Student: The target is a polyketide cyclase from Mycobacteriaceae. What is its site like?

Tutor: It is built from helices, strands and loops, and mixes hydrophobic side chains with polar and charged ones.

Student: The target sequence is: MSNIRFQATTSATPEQFVEGLTDFGPGREQVFPNSADSYLEVHYLVPGRADVTEGSGGIWERLTYNWTDPTRVLLTTTDSNVFGGASGYVYTLTRQGDGTTHVDLEIVREGKNVRGKALAWMLGSVGKGSLRKAFNRSVRGIEARSGSVVPPSAN

The starting binder is a nanobody: QVQLVESGGGLVQPGGSLRLSCAASGIVLILSNVGWYRQAPGKQRELVARSYLLGETDYADSVKGRFTISRDNDKSTVYLQMNSLKPEDTAVYYCNIQQPGLGFSSGEESWGQGTQVTVSS

This is the structural model for those sequences.
Amino acid sequence: MSNIRFQATTSATPEQFVEGLTDFGPGREQVFPNSADSYLEVHYLVPGRADVTEGSGGIWERLTYNWTDPTRVLLTTTDSNVFGGASGYVYTLTRQGDGTTHVDLEIVREGKNVRGKALAWMLGSVGKGSLRKAFNRSVRGIEARSGSVVPPSAN
Amino acid sequence: QVQLVESGGGLVQPGGSLRLSCAASGIVLILSNVGWYRQAPGKQRELVARSYLLGETDYADSVKGRFTISRDNDKSTVYLQMNSLKPEDTAVYYCNIQQPGLGFSSGEESWGQGTQVTVSS
Repeated sequence: MSNIRFQATTSATPEQFVEGLTDFGPGREQVFPNSADSYLEVHYLVPGRADVTEGSGGIWERLTYNWTDPTRVLLTTTDSNVFGGASGYVYTLTRQGDGTTHVDLEIVREGKNVRGKALAWMLGSVGKGSLRKAFNRSVRGIEARSGSVVPPSAN
Repeated sequence: QVQLVESGGGLVQPGGSLRLSCAASGIVLILSNVGWYRQAPGKQRELVARSYLLGETDYADSVKGRFTISRDNDKSTVYLQMNSLKPEDTAVYYCNIQQPGLGFSSGEESWGQGTQVTVSS
């Protein structure tokens, strides 16, 4: 089992961030490296909830999304070729006093087989830097799609 | 920050063998999908062999049974053993490595500069 936590700040509002995070249309892979268009399957999508399969590079997860509280988006891994048990993702979005949004992502990975256990351990150890880069890319990509550009503070 | 350096190419007679190496730095190889592609003059780059991090391999039909992809995670090196080489195998061979994003590999790709393989009598 591995537990990873990342944080970032964005000019996107919490609502804009959730809209980007839950946009399962074509081109999602430009923002989320873990969601290749060839893997993406939307099983259902209703207000505040979705059931999708996402993946890339031979690894896939079926995820239940819940954003009925838009400040806390819950992703639960319900099936995968490598992960199971308590695996999931929790985004906590907090509007700041300066109009920015603080994004807190917690990732839990529990391997369901030998390869999944090794992968979860490696991602939480030697792979953590690559995961941080992917997280930062997704935050910037959502920000760019929402039309929210963080201007230089001066001027 | 990722660097891929191919080596082991050269001139060989038909029926000969070569072993290509791809030394990778700045990457966690055991968490990556790795592959070899080739490009002959005037042709598109094509997949030759791929090794997925979960252990699956995939080969182009034209090289099945003759080529073997392998890796040494401790040395951060990917290999392509090429046996029974034919003139149509003549190409520049490129190493490709895809490392995971949030547990997946499609978001970050790295390519080497290539190594020439020439098979001629």

How is each replacement judged?

Tutor: Against the best design so far. Structures and outcomes alike come from computation, and none is measured in an experiment. Residues are numbered sequentially along each chain, without an antibody scheme.

Student: The first step is Leu54 to Trp, in the binder's CDR2. Is it enhancing, neutral or detrimental for affinity?

Tutor: The starting design has no reliable pose, so the leucine's contacts are unknown. The replacement is predicted to be detrimental. The variant cannot be placed reliably either, so we cannot tell whether the bulkier ring is responsible.

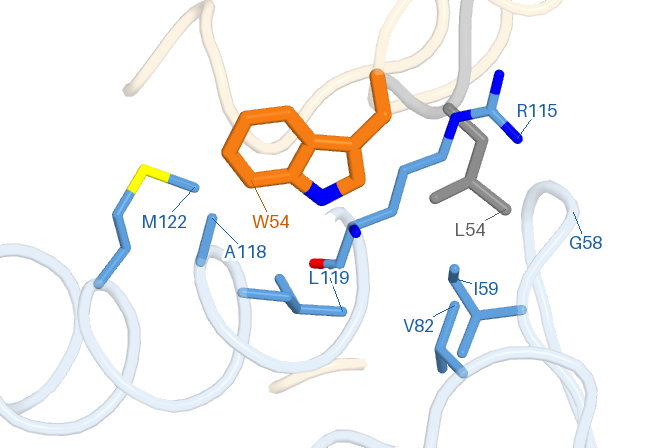
Binder Leu54 to Trp, with the old side chain gray, the new one orange, and target residues including Ile59, Val82 and Arg115 blue. The close-ups each come from a single predicted structure, whose polar contacts are dashed; the discussion ignores those that don't recur across predictions.

Student: How would Leu31 to Gln in CDR1, together with Leu102 to Tyr and Gly103 to Gln in CDR3, change the interaction?

Tutor: They would be expected to weaken it. Both leucines become more polar and the glycine's flexibility goes, but without a trustworthy pose or separate variants, no single replacement can be blamed.

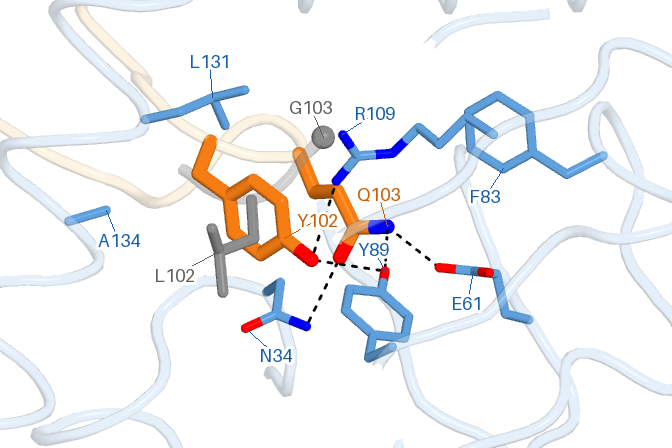
Binder Leu102 to Tyr and Gly103 to Gln, with target Glu61, Tyr89 and Leu131.

Student: Which direction does affinity move with Leu31 to Tyr alone?

Tutor: Downward, in the prediction. Tyrosine is larger and more polar than leucine, but its placement is too uncertain to supply an explanation.

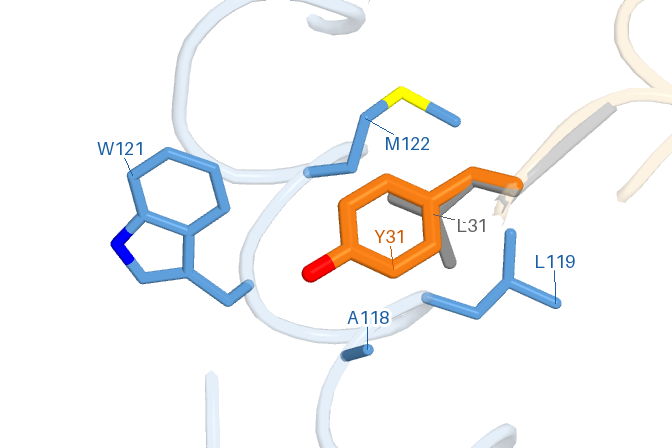
Binder Leu31 to Tyr near target Leu119, Trp121 and Met122, with the old binder laid onto the new pose.

Student: Is Gly107 to Asp, in CDR3, a gain or a loss for binding?

Tutor: Seemingly neither; it is computed to be a wash. Neither residue has dependable contacts, and the glycine stays.

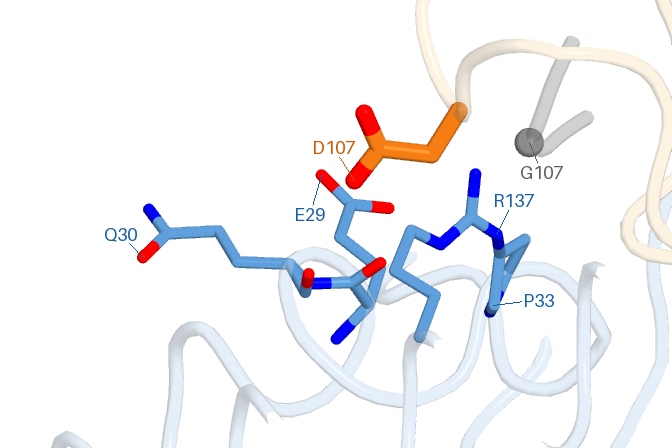
Binder Gly107 to Asp, with target Gln30, Pro33 and Arg137.

Student: Does Leu54 to Val make the association more or less stable?

Tutor: Less stable, as modelled, and the pose remains unresolved. Both a larger and a smaller hydrophobic residue fare worse, which suggests that leucine's size and shape suit this position.

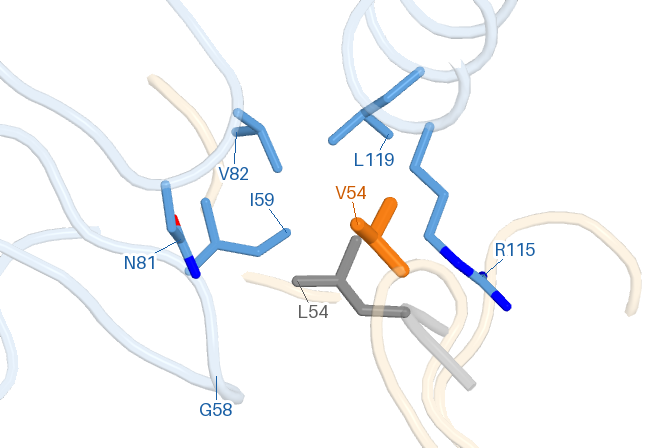
Binder Leu54 to Val, with target Ile59, Val82 and Leu119.

Student: Still on the starting design, how would you classify Ser105 to Gly, in CDR3?

Tutor: The serine's partners are unknown, and the predicted effect is enhancing. The binder now has a credible pose, in which its Gly105 makes a backbone-to-backbone hydrogen bond with target Ser130, on a helix. Glycine may let the loop bend in a way serine resists. This becomes the best design so far.

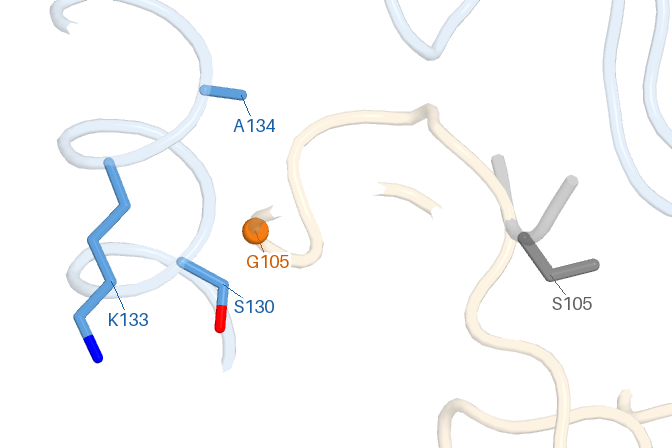
Binder Ser105 to Gly near target Ser130, Lys133 and Ala134, with the old binder laid onto the new pose.

Student: In that design, Glu108 of CDR3 has no consistent contact with the target. How would Glu108 to Tyr change the interaction?

Tutor: It is predicted to weaken it. The pose becomes uncertain again, and the contacts do not explain why.

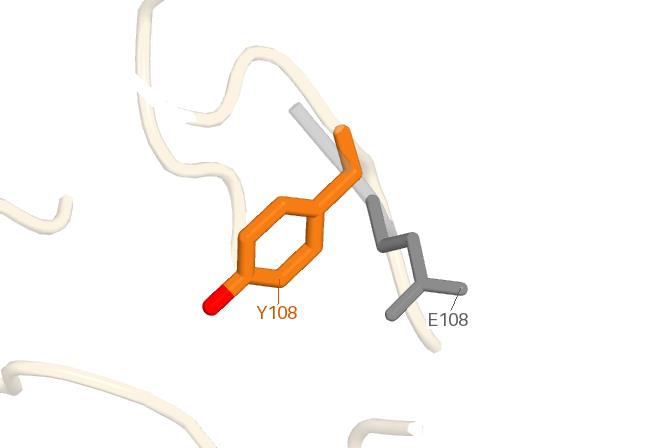
Binder Glu108 to Tyr, with no target residue close enough to be drawn.

Student: Tyr52 of CDR2 only grazes target Gly57. Which way does affinity move with Tyr52 to Asp?

Tutor: Computed affinity moves downward, and the binder has no clear placement. Perhaps the ring supports the binder's own loops, or a charge is unwelcome here; so light a contact settles little.

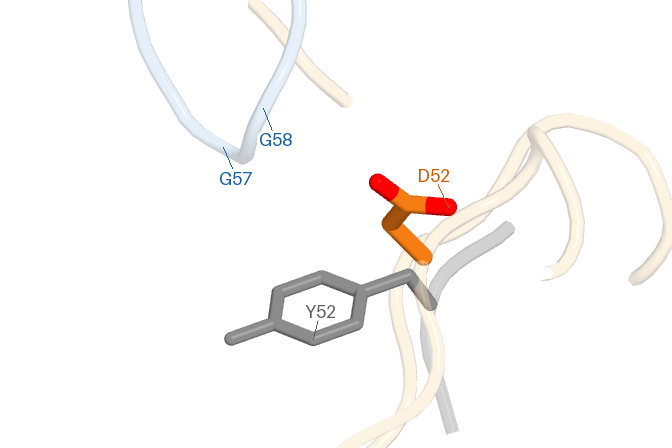
Binder Tyr52 to Asp, with target Gly57 and Gly58.

Student: Pro100 of CDR3 rests against that same target glycine. Is Pro100 to Asp a gain or a loss?

Tutor: A predicted loss, with no convincing pose. Proline restricts the backbone and offers a nonpolar surface, and aspartate may fall short on either count.

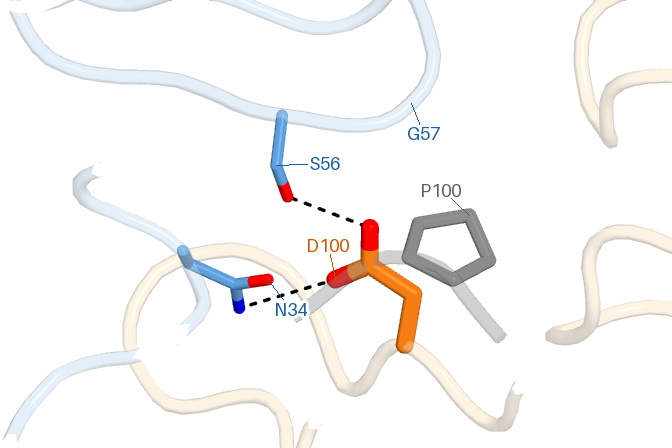
Binder Pro100 to Asp, with target Asn34, Ser56 and Gly57.

Student: At the same contact, what does Pro100 to His do to the stability of the association?

Tutor: The modelled association becomes far less stable, again without a settled pose. Since such different replacements both fail, proline's compact shape or its hold on the backbone probably matters. The best design so far still carries only Ser105 to Gly.

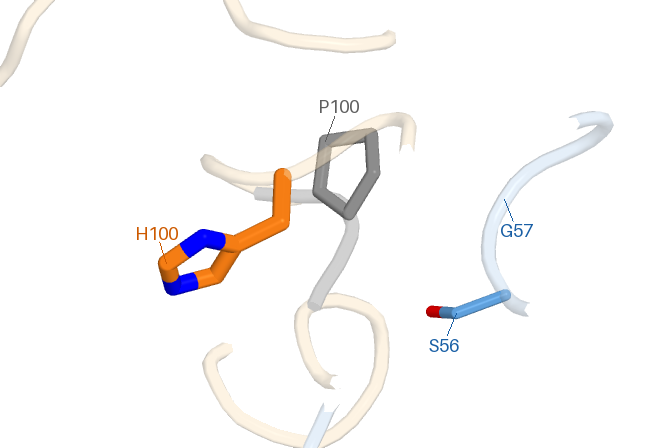
Binder Pro100 to His near target Ser56 and Gly57, with the variant laid onto the earlier design's pose.

Student: The next step combines Gly103 to Pro, Phe104 to Ala and Glu108 to Tyr, all in CDR3. Beforehand, Gly103 shares a backbone hydrogen bond with target Leu131, Phe104 leans on target Leu123, and Glu108 has no regular partner. Enhancing, neutral or detrimental?

Tutor: Enhancing, by prediction, and all three are carried forward. Pro103 sits against target strand residues Glu61, Leu63 and Tyr89. Ala104 touches target Phe32, and its backbone hydrogen-bonds to target Tyr91. Tyr108 still lacks a partner, while binder Gln98 gains hydrogen bonds to target Ser35 and Asp37 and nestles against that serine.

A stiffer, slimmer loop tip may fit better against the strands. No replacement can take the credit individually, though, and Glu108 to Tyr was unfavorable by itself.

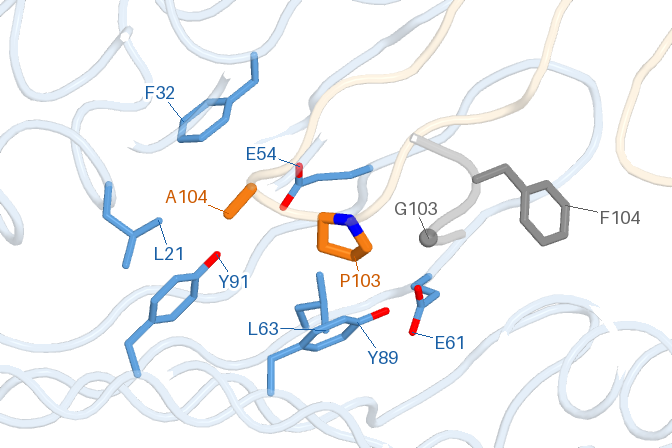
Binder Phe104 to Ala and Gly103 to Pro near target Phe32, Leu63 and Tyr89, with the old binder laid onto the new pose.

Student: Gln98 of CDR3 now bonds to target Ser35 and Asp37. How would Gln98 to His change the interaction?

Tutor: It would be expected to weaken it greatly. No reliable pose remains. Histidine can form hydrogen bonds too, but its rigid ring probably cannot match the reach and geometry of glutamine's amide along this target loop.

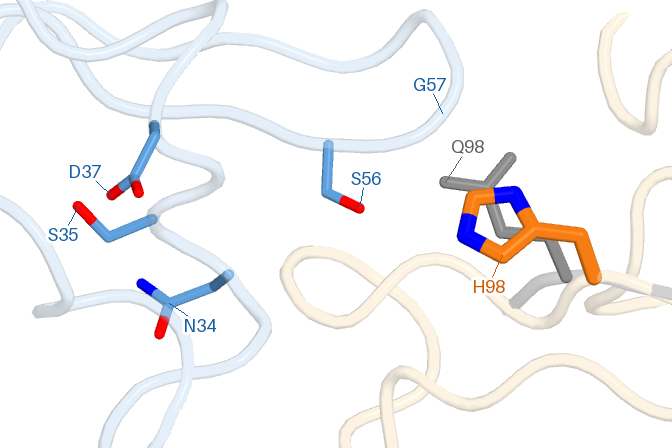
Binder Gln98 to His, with target Ser35, Asp37 and Ser56.

Student: Binder Gly107 makes a backbone-to-backbone hydrogen bond with target Pro33. Which direction does affinity move with Gly107 to Ala?

Tutor: Sharply upward, in the prediction, making this the best design so far. Ala107 keeps that bond, but the pose shifts. Binder Leu31 now meets target Val126, binder Leu102 meets target Ile107, and binder Arg50 forms a salt bridge with target Asp37. In exchange, binder Pro100 leaves target Ile59, and binder Gly101 and Glu109 lose their hydrogen bonds to target Ser56 and Ala36, respectively.

The methyl group adds no contact of its own, so it may work by narrowing the loop's choice of shapes. Aspartate brought no benefit here, although that was in the starting loop.

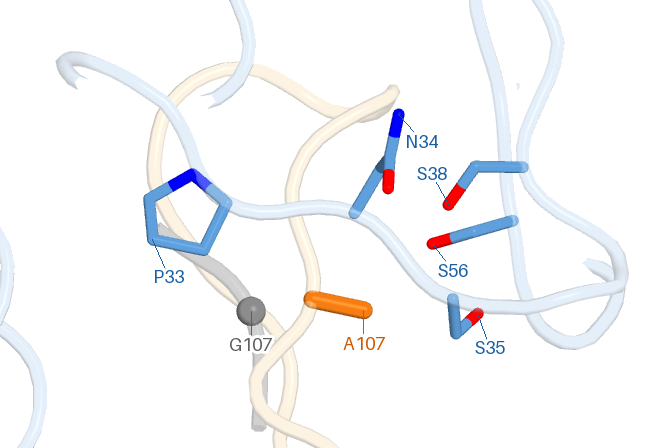
Binder Gly107 to Ala, with target Pro33, Asn34 and Ser35.

Student: Gln99 of CDR3 just brushes target Ser130. Is Gln99 to Glu a gain or a loss?

Tutor: Seemingly neither, as predicted binding is about the same. Glu99 forms a salt bridge with target Lys133, but the cost of drawing both charges away from water may cancel the attraction. Gln99 stays.

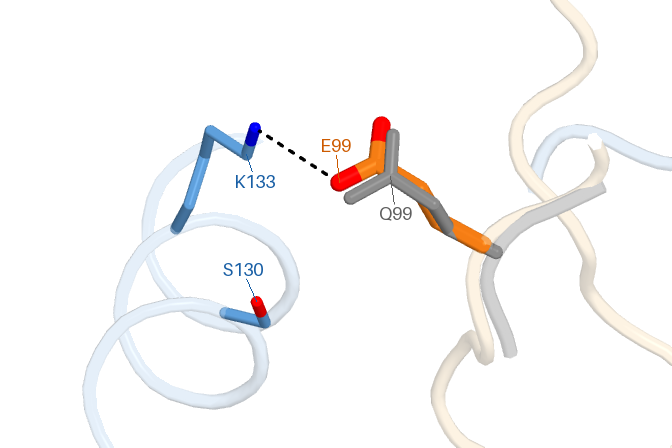
Binder Gln99 to Glu, with target Ser130 and Lys133.

Student: In the current pose, binder Gln98 hydrogen-bonds to target Ser35, Asp37 and Ser56. Does Gln98 to Glu make the association more or less stable?

Tutor: Far less stable, as computed, and the binder can no longer be placed with confidence. Glutamate has nearly the same shape, but lacks the amide's hydrogen bond donor and would put a negative charge beside target Asp37. Together with the histidine result, this suggests the position needs a neutral donor with glutamine's geometry.

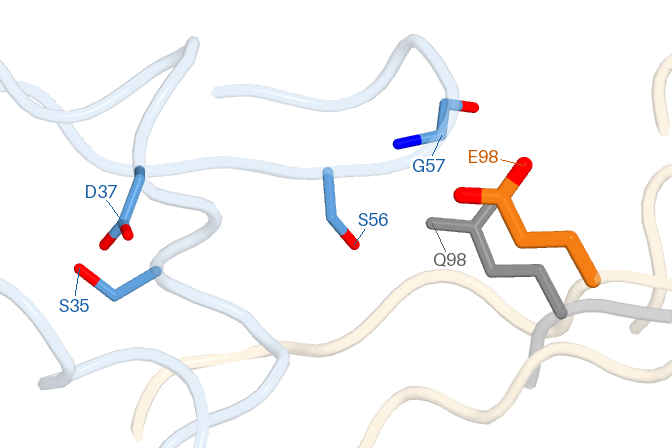
Binder Gln98 to Glu, with target Ser35, Asp37 and Ser56.

Student: Binder Ala104 lies against target Trp60 and Glu61 and shares a backbone hydrogen bond with target Ser56. How would you classify Ala104 to Pro?

Tutor: Neutral, according to the prediction. Pro104 keeps the bond and touches target Glu54, Glu61 and Leu63, but binder Pro103 loses its contact with target Leu63 and Tyr89. The neighbors appear to trade packing without adding any overall, so Ala104 stays.

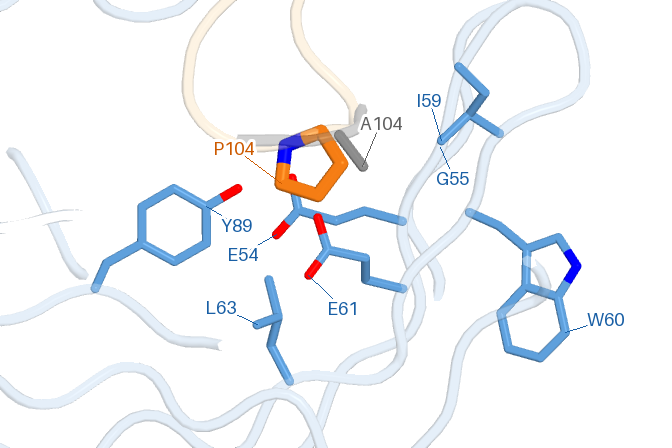
Binder Ala104 to Pro, with target Glu54, Glu61, Leu63 and Tyr89.

Student: Binder Leu31 sits on target Met122, Leu123 and Val126, and binder Tyr52 on target Gly57. Ser106 of CDR3 touches target Phe32 and hydrogen-bonds to the backbone of target Pro33. How would Leu31 to Asp, Tyr52 to Met and Ser106 to Arg together change the interaction?

Tutor: They are predicted to weaken it severely. Met52 still reaches target Gly57, but Asp31 and Arg106 find no lasting partners. The pose shifts, separating binder Asn33, Leu53 and Leu54 from target Gly57, Ile59 and Val82, respectively. A charge probably suits the hydrophobic helix poorly, and arginine may be too large for the serine's place, but this step cannot separate those effects.

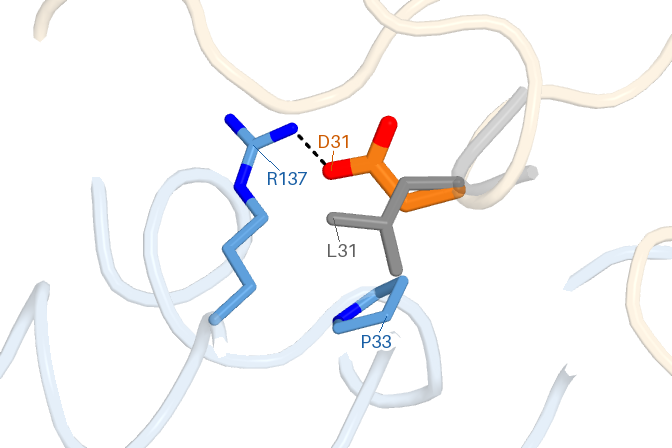
Binder Leu31 to Asp with target Pro33 and Arg137, the old binder laid onto the new pose.

Student: In the best design so far, binder Tyr108 lies against target Pro33, Ala134 and Arg137. Which way does affinity move with Tyr108 to Arg?

Tutor: Modelled affinity moves steeply downward. Arg108 only skims target Ser130 and Lys133. Binder Arg50 loses its salt bridge with target Asp37, and binder Gln98 and Pro103 lose their packing against target Ser35 and Glu54. In this pose the ring likely fills a space between loop and helix, whereas arginine may be repelled by target Lys133 and Arg137.

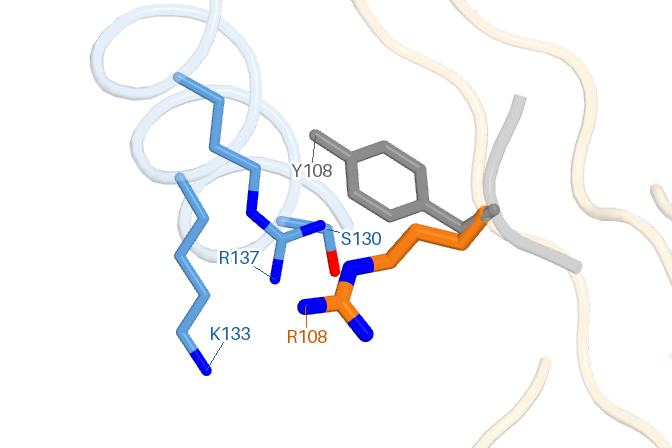
Binder Tyr108 to Arg near target Ser130, Lys133 and Arg137, with the old binder laid onto the new pose.

Student: Which design is best overall?

Tutor: The one carrying Gly103 to Pro, Phe104 to Ala, Ser105 to Gly, Gly107 to Ala and Glu108 to Tyr. It is predicted to bind far better than the start, with a confidently modelled interface. Its sequence is: QVQLVESGGGLVQPGGSLRLSCAASGIVLILSNVGWYRQAPGKQRELVARSYLLGETDYADSVKGRFTISRDNDKSTVYLQMNSLKPEDTAVYYCNIQQPGLPAGSAYESWGQGTQVTVSS

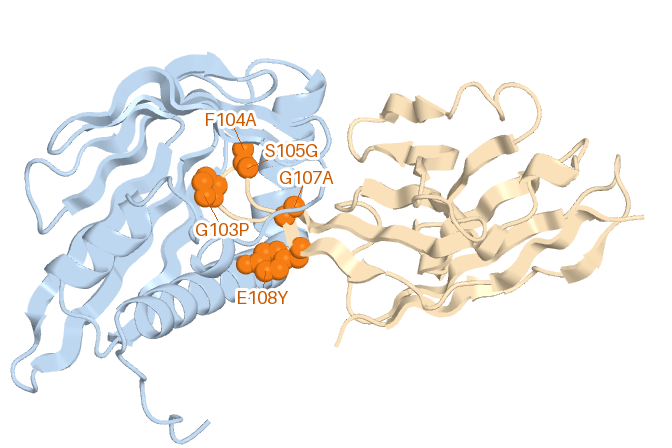
The whole final complex, with the target pale blue, the binder pale orange, and side chains that differ from the start as orange spheres.

Student: So what does this target want from a binder?

Tutor: The predictions favor a CDR3 with compact residues from Pro103 to Ala107, fitting against the target's strands and offering backbone hydrogen bonds to target Pro33, Ser38, Glu54 and Ser56. Around that stretch, they favor the binder's Gln98 amide facing target Ser35, Asp37 and Ser56, a proline at 100, and a tyrosine ring at 108 against target Pro33, Ala134 and Arg137.

The binder's leucines cover the hydrophobic patches: Leu31 on the target helix around Leu123, Leu53 and Leu54 around target Ile59, and Leu102 against target Ile107 and Leu131. Binder Arg50 pairs with target Asp37.

The predictions disfavor acidic residues at binder positions 52, 98 and 100, histidine at 98 or 100, arginine at 108, tyrosine at 31, and resizing Leu54. They also suggest judging a replacement by the whole interface, since a new salt bridge can bring nothing while a single methyl group can reposition the binder.